# Fitting an antibody Fv to an acidic site on a GNAT acetyltransferase

A surface rich in carboxylates poses a chemical problem: covering it strips water from charged groups, so a binder must offer replacement partners while also fitting the aromatic rings and exposed backbone nearby. The target here, a GNAT acetyltransferase domain-containing protein from Bacillota, presents such a site.

Target sequence: MEKKRVAQIFDTSNKEVIAREILEALPDWFGIPEAREDYILESVHQPFFVAKEGRQALGFLCLKETGKDTVELAVMGVLKEFHRHGVGRELFAAAKEYAAGEQYSFKPWF

Starting antibody Fv: VH: EVQLQQSGAELVKPGASVKLSCTASGFTFTGYYMHWVKQRPEQGLEWIGRIFPYSGIARYDPKFQGKATITADTSSNSAYLQVSSLTSEDTAVYYCARQSETSPGMAYWGQGTSVTVSS VL: DIQMTQTTSSLSASLGDRVTISCRASQDISNDLNWYQQKPDGTVKLLIYYASNLQSGVPSRFSGSGSGTDYSLTISNLEQEDVATYFCQQSRNFPTTFGGGTKLEIK

Co-folded model of the target and the binder:
């Protein structure tokens, strides 16, 4: 059953809006304002993947280049009401596909 | 208006190096990948590599690894391409290009810089 | 590396014609395909991205189609300013690669 609408986005304004919307909705995980702002501002310069249903962003994931052939997870957020619905797994799958196509070594944080 | 202004034509000797510049205006320089593309006389386009000016991290087609060095200077809004150990195969027009805000395509191109390697 | 092949290197057509330029990838590129126009003076423009999306400011007589490994650029109602060399490029796999180009002339 096909169900995923994870896509990479490139527009810096859209990246900032989505990152802010989701991270500010997750105070239990991103409760330190200065740190949360750093994630938001950095996200506009990063490969950025969004999971959506209709016009609503459910979650996002950013990668950061840490070497010429290496990317790492920079930040990920999923709206609380969609936790345990596979959104995080789908975002990671998109990031892995991106890293494979770009021939990056991918180092996820766990 | 987005503009990419490239440095002037170069005549250089084999074995030397050349450093080409691409100065950007009309957009936030740190927000977009900058690409370099080579075109030999009567030949097609070859992607050399790209840099993200915010991070300073460059990536290259393996064919140009060790031959090309891409850098960026955010204080002057300029990207650079250095080509080392020049041979006649390096005679080409070199383009800089900015990545699109909507796709991985190269939406804006400089005018090109002609490099001629002769003894 | 993914090889991009434009079998036709040169093409002649008349004003008002519809022309189609083909591009083939050595493996599936899932519509991650761009088309560029290089004018005789060396000026390069992005025409089409994601196989079929028209870049802003490009005349609607340009269109792109295809999927998988086979892609086409179509120019309807050919005009004098369309004299150029047309290149396809895949953005699916690193490193990004270009086709060899198709030079379009008007007879």
């Amino acid at each position: 059953m096909e169900k995923k609408r994870v896509a990479q986005i490139f527009d810096t304004s859209n990246k900032e809006v989505i990152a802010r919307e989701i991270l500010e909705a997750l105070p239990d995980w991103f409760g330190i304002p200065e740190a949360r702002e750093d994630y938001i501002l950095e996200s506009v310069h990063q490969p950025f993947f969004v999971a959506k249903e209709g016009r609503q962003a459910l979650g996002f994931l950013c990668l950061k280049e840490t070497g010429k052939d290496t990317v790492e997870l920079a930040v990920m957020g999923v709206l609380k009401e969609f936790h345990r619905h596979g959104v995080g797994r789908e975002l990671f799958a998109a990031a892995k596909e991106y890293a494979a196509g770009e021939q990056y070594s991918f180092k996820p944080w766990f | 208006e987005v503009q990419l202004q490239q440095s002037g034509a170069e005549l250089v000797k084999p074995g030397a190096s050349v450093k080409l510049s691409c100065t950007a205006s009309g957009f936030t320089f740190t927000g977009y990948y900058m690409h370099w593309v080579k075109q030999r006389p009567e030949q097609g386009l070859e992607w050399i590599g790209r840099i993200f000016p915010y991070s300073g991290i460059a990536r290259y087609d393996p064919k140009f690894q060790g031959k090309a060095t891409i850098t960026a200077d955010t204080s002057s809004n300029s990207a650079y391409l250095q080509v080392s150990s020049l041979t006649s195969e390096d005679t080409a027009v070199y383009y800089c290009a900015r990545q699109s805000e909507t796709s991985p395509g190269m939406a804006y191109w400089g005018q090109g810089t002609s490099v001629t390697v002769s003894s | 590396d993914i090889q991009m092949t434009q079998t036709t290197s040169s093409l002649s057509a008349s004003l008002g014609d519809r022309v189609t330029i083909s591009c083939r990838a050595s493996q599936d590129i899932s519509n991650d395909l761009n088309w560029y126009q290089q004018k005789p003076d060396g000026t390069v423009k992005l025409l089409i991205y994601y196989a079929s999306n028209l870049q802003s400011g490009v005349p609607s007589r340009f269109s792109g189609s295809g999927s998988g490994t086979d892609y086409s650029l179509t120019i309807s109602n050919l005009e004098q300013e369309d004299v150029a060399t047309y290149f396809c490029q895949q953005s699916r796999n690193f490193p990004t690669t270009f086709g060899g180009g198709t030079k379009l002339e008007i007879k």

Binder residues are marked HC (heavy chain) or LC (light chain), and unmarked residues belong to the target. Numbering is sequential along each chain rather than following an antibody scheme. Every structure, and every gain, loss or tie, is a computational estimate rather than a measurement. Each candidate is built on and compared with the incumbent, the best design so far.

## HC I57N + HC R59M

HC I57 packs against E65 and G67. HC R59 forms salt bridges with D69 and E102, hydrogen-bonds to the backbone of K68, E102 and Q103, and lies against K68 and Y104. Relative to the incumbent, this candidate is predicted to bind far worse. No reliable pose emerges. Methionine cannot replace arginine's charge or hydrogen bonds, a plausible cause, though the two changes are not separated.

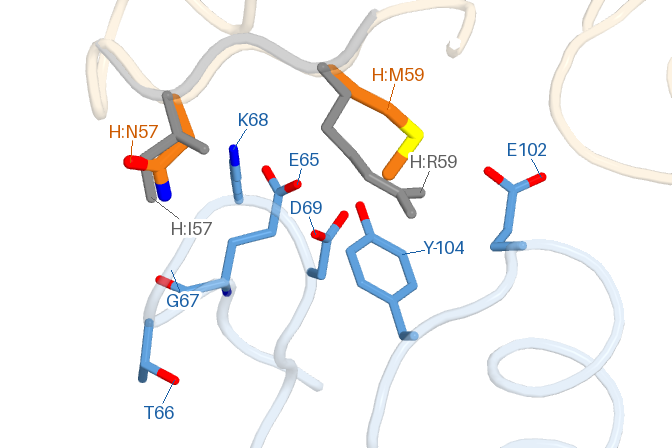
HC I57N + HC R59M laid onto the incumbent's pose near E65, D69 and E102, with old side chains gray, new ones orange and target residues blue. These views use one predicted model apiece and draw its polar contacts as dashes; the text counts only contacts that most of the models share.

## HC G31P + LC F94Y

HC G31 grazes T12 and H45. LC F94 packs on E102 and Q103, and its backbone hydrogen-bonds to G101 and Q103. The pair seems to diminish predicted affinity. HC P31 rests on T12 and LC Y94 keeps the old interactions, so the contacts leave the loss unexplained.

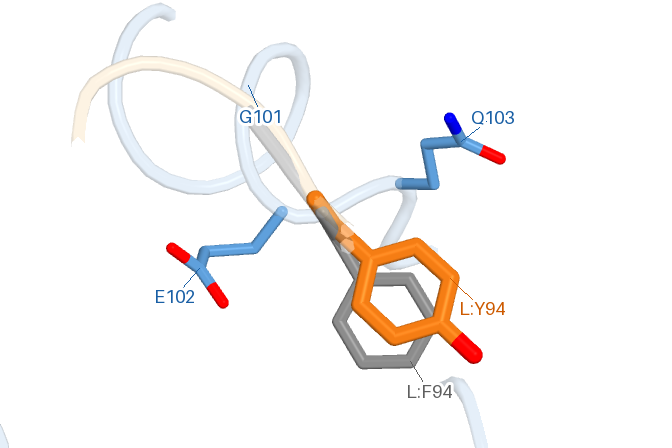
LC F94Y beside G101, E102 and Q103.

## HC R50L + HC P104M

HC R50 makes a salt bridge with E102 and a hydrogen bond to Y104, while HC P104 packs on F10. With these changes, the binder is expected to underperform the incumbent badly. The model cannot place it with confidence. Leucine may leave E102 short of a charged partner, although losing the proline could also matter.

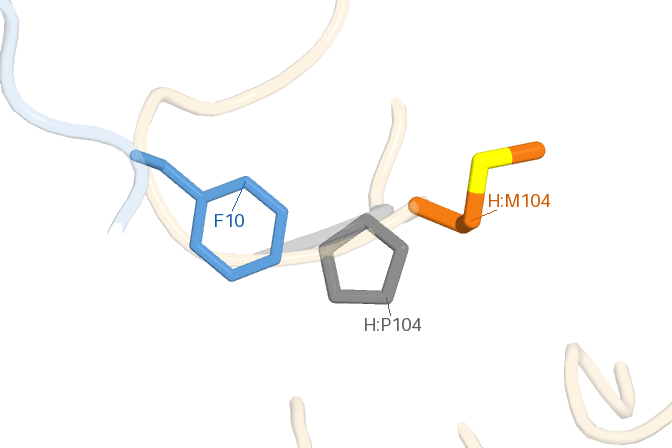
HC P104M laid onto the incumbent's pose beside F10.

## HC I57A + HC P104R

These changes shorten the side chain on E65 and G67 and replace the proline on F10. The candidate is modelled to engage the target about as strongly as the incumbent, which stays. HC A57 only brushes E65, while HC R104 packs on F10 and hydrogen-bonds to Q8. Either both changes are mild or they offset each other.

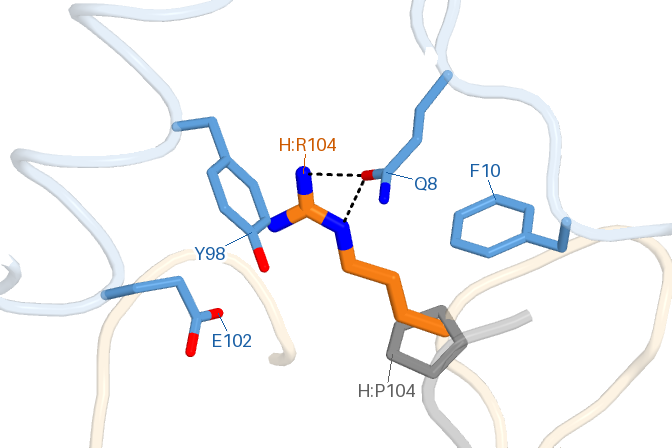
HC P104R with Q8, F10, Y98 and E102.

## HC I57A + HC E101K

The same trimming beside E65 and G67 now accompanies a charge reversal at HC E101, whose backbone hydrogen-bonds to that of D11. This candidate is predicted to bind worse than the incumbent, and its pose is uncertain. Since alanine was tolerated in the previous pairing, lysine is the likelier cause. A positive charge evidently does not guarantee a gain, even near an aspartate.

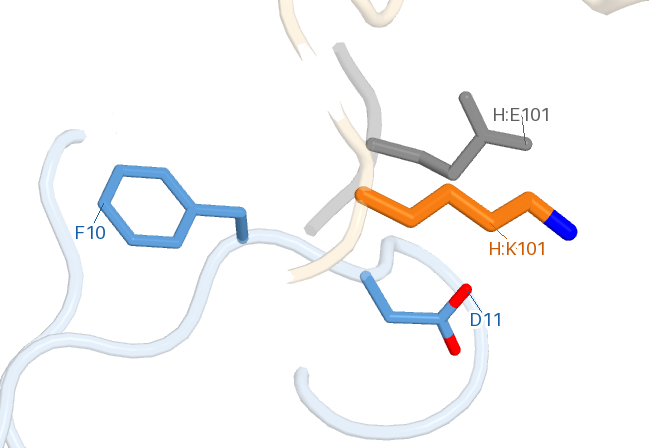
HC E101K near F10 and D11.

## HC G31L

With no side chain, HC G31 makes only glancing contact with T12 and H45. Leucine seems to enhance predicted affinity, and this candidate becomes the incumbent. HC L31 packs on H45, and HC I57 gains contact with K68. Leucine probably fills space that glycine left open, without constraining the backbone as proline would.

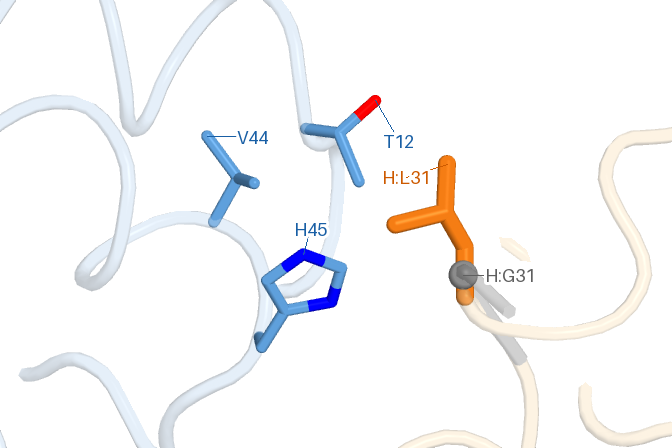
HC G31L among T12, V44 and H45.

## HC T102L + HC S103G

Both original residues sit at the fringe of F10, hardly touching it. With these changes, the binder is expected to track the incumbent closely, and neither is adopted. The replacements stay just as distant, which may explain the small effect.

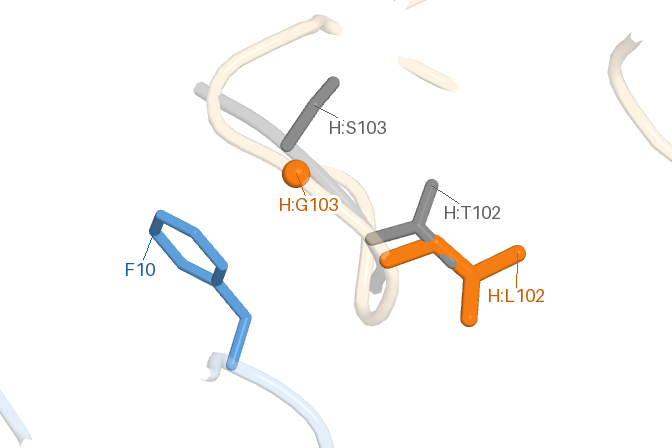
HC T102L + HC S103G near F10.

## HC F52N + HC T102L

HC F52 packs on H45, and HC T102 skims F10. This variant is predicted to engage the target more strongly and takes over as incumbent with both changes. HC N52 hydrogen-bonds to E65, HC Y33 now packs on E65, and the HC T30 backbone bonds to H45. HC L102 remains peripheral. A small amide plausibly suits this polar patch better than a phenyl ring, but it is never tested alone.

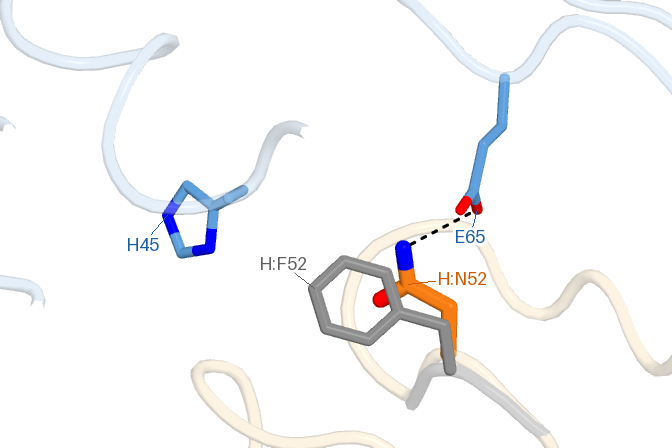
HC F52N with H45 and E65.

## HC S103T

HC S103 has only marginal contact with F10. Relative to the incumbent, the threonine candidate is computed to bind worse. Its contact is equally marginal, so the interface offers no explanation; a branched side chain might disturb the shape of CDR-H3.

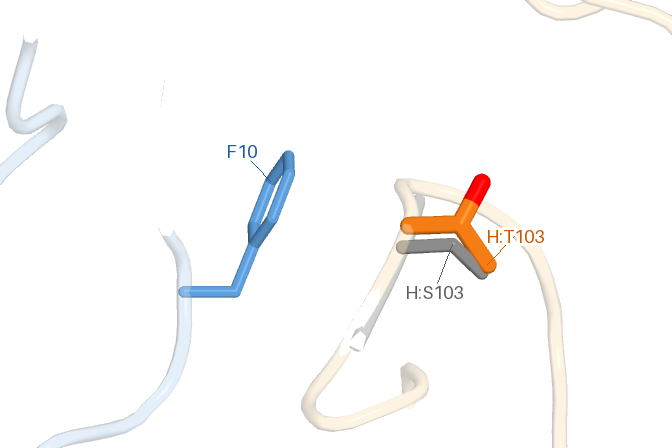
HC S103T near F10.

## HC R59N + HC S103Y

HC R59 bridges D69 and E102, while HC S103 lies at the edge of F10. Together the changes seem to cut predicted affinity sharply, and no dependable pose is found. Asparagine has neither arginine's reach nor its charge, though the bulky tyrosine may share the blame.

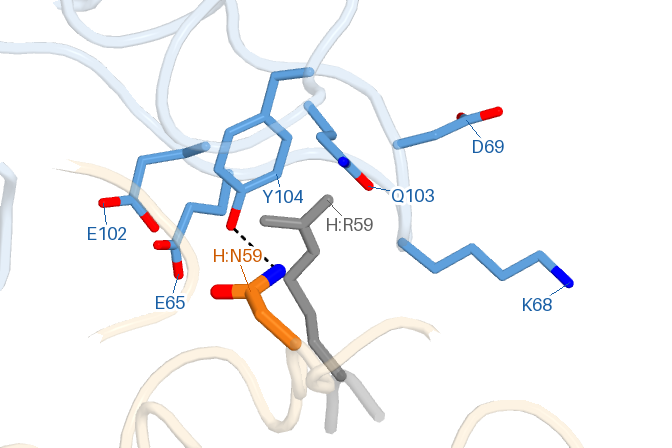
HC R59N with D69, E102, Q103 and Y104.

## HC Y33I + HC E101D

HC Y33 packs on and hydrogen-bonds to E65. HC E101 bonds to D11 backbone to backbone, bringing like charges close. With both changes included, the binder is expected to outbind the incumbent, and both are carried forward.

HC I33 has no steady target contact, and HC D101 retains both the backbone bond and the nearby like charge. HC N52 switches from E65 to the H45 backbone, while HC I57 loses G67 and K68. These contacts do not readily explain the gain, and neither change can be credited alone.

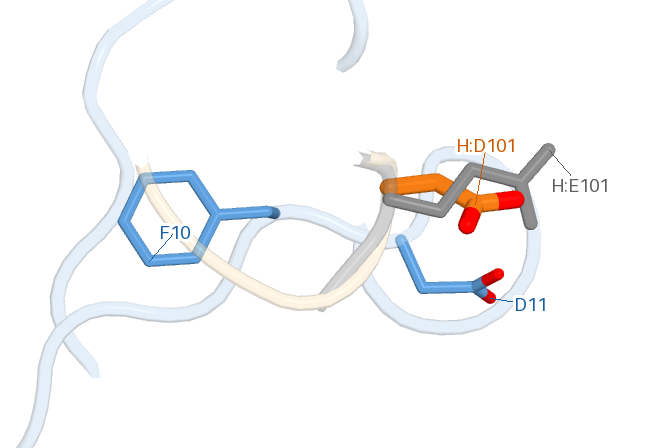
HC E101D beside F10 and D11.

## HC Y54H

HC Y54 hydrogen-bonds to E42 and packs on E42 and H45. The histidine variant is modelled to bind about as strongly as the incumbent, so tyrosine stays. HC H54 loses the packing on E42 but keeps the other interactions, suggesting that a smaller polar ring can do the job.

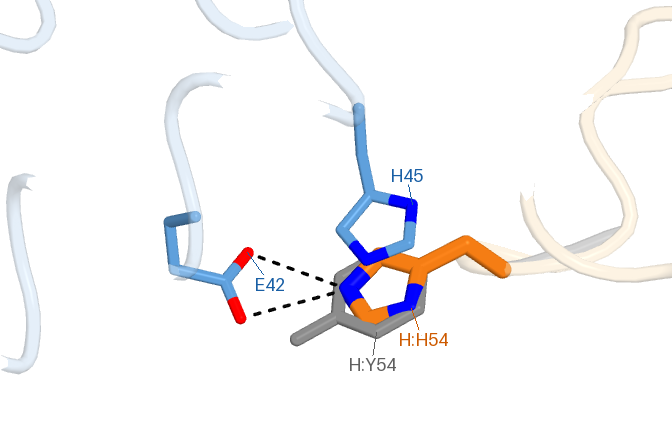
HC Y54H with E42 and H45.

## HC R50Y + LC F94L

HC R50 pairs with E102 and bonds to Y104, while LC F94 lies against E102 and Q103. This candidate is predicted to bind far worse than the incumbent. HC Y50 scarcely reaches E65, E102 or Y104, and LC L94 keeps its backbone bonds but loses packing on Q103. HC R59 also loses its salt bridges, despite gaining a hydrogen bond to Y104. Disruption of this charged network is the likely cost, though either change could contribute.

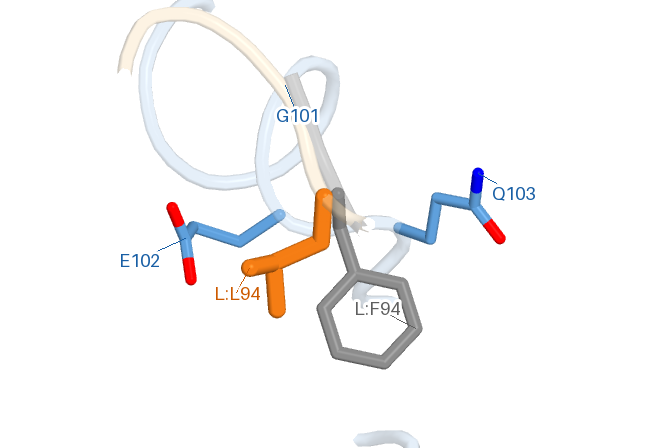
LC F94L beside G101, E102 and Q103.

## HC R59F

In the incumbent, HC R59 pairs with D69 and E102, bonds to the E102 and Q103 backbone, and packs on Y104. Phenylalanine seems to diminish predicted affinity greatly, leaving no trustworthy pose. This single change isolates the arginine's importance: a phenyl ring could offer packing, but cannot satisfy carboxylates or backbone carbonyls.

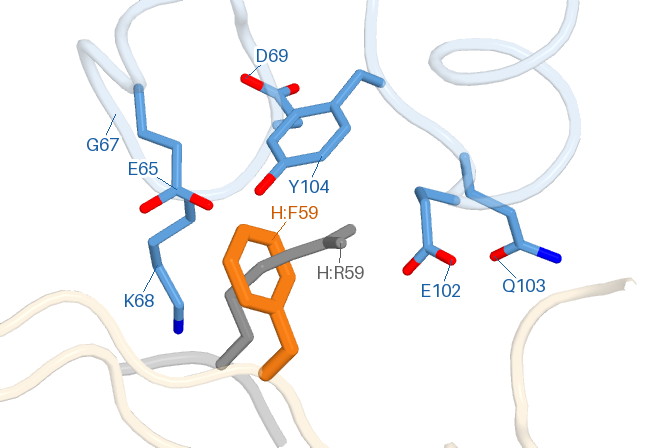
HC R59F among D69, E102, Q103 and Y104.

## HC Y54G + HC Q99D

HC Y54 contacts E42 and H45, whereas HC Q99 just grazes F10. With these changes, the binder is expected to fall far short of the incumbent. Neither replacement holds a steady contact, and the pose shifts. HC T30 loses H45, HC L31 loses the packing it has by now on T12, and HC R50 loses its salt bridge with E102. Removing the ring may remove a brace, while the added acid may be unwelcome at this acidic site.

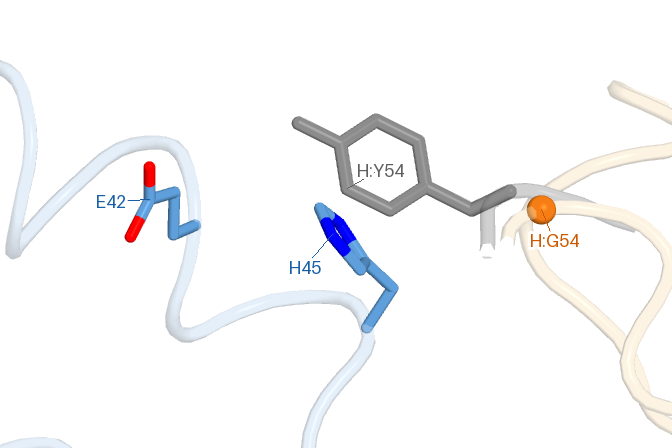
HC Y54G near E42 and H45.

## HC R59K + HC S100D

HC R59 links D69, E102, Q103 and Y104, and HC S100 lightly touches F10. This variant is predicted to engage the target less strongly than the incumbent. HC K59 packs on Y104 and bonds to the K68 and E102 backbone, but makes no salt bridge. HC D100 stays peripheral. Charge alone may be insufficient without arginine's broad guanidinium group, although the new aspartate could also contribute.

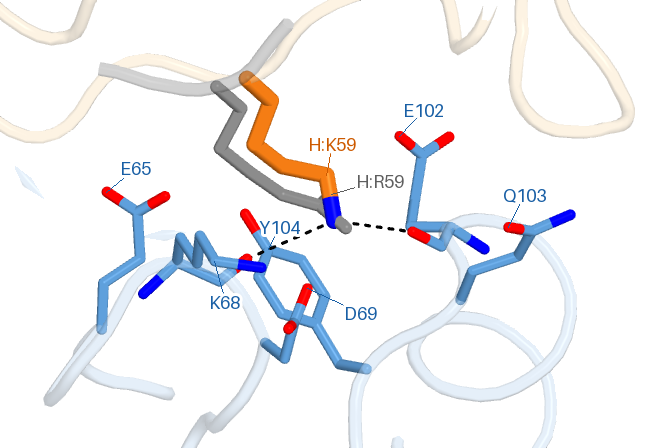
HC R59K with K68, D69, E102 and Y104.

## The resulting design

The best design carries HC G31L + HC Y33I + HC F52N + HC E101D + HC T102L. It has a confidently modelled interface and is predicted to bind far better than the start.

Final Fv: VH: EVQLQQSGAELVKPGASVKLSCTASGFTFTLYIMHWVKQRPEQGLEWIGRINPYSGIARYDPKFQGKATITADTSSNSAYLQVSSLTSEDTAVYYCARQSDLSPGMAYWGQGTSVTVSS VL: DIQMTQTTSSLSASLGDRVTISCRASQDISNDLNWYQQKPDGTVKLLIYYASNLQSGVPSRFSGSGSGTDYSLTISNLEQEDVATYFCQQSRNFPTTFGGGTKLEIK

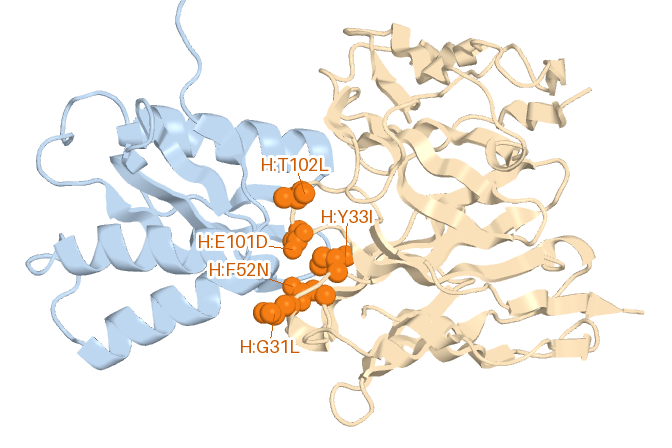
The whole final complex, with the target pale blue, the binder pale orange and the changed side chains as orange spheres.

## What this target wants from a binder

The predictions favor arginines at HC 50 and HC 59, serving E102, D69 and Y104. Every candidate replacing either one fares worse, even with lysine at HC 59. LC R92 supplies another salt bridge, to E97, but is untested. LC F94 adds packing and backbone bonds along G101 to Q103, and neither pairing that replaces it helps.

Around T12, E42 and H45, the models favor leucine at HC 31 and a hydrogen-bonding ring, tyrosine or histidine, at HC 54. Asparagine at HC 52 is favored alongside leucine at HC 102, as is isoleucine at HC 33 alongside aspartate at HC 101, whose backbone holds D11. HC 57 and HC 104 appear more forgiving.

Beyond losing the arginines, the predictions argue against threonine at HC 103 and, less certainly because they come in pairs, against proline at HC 31, glycine at HC 54, lysine at HC 101 and new acids at HC 99 or HC 100.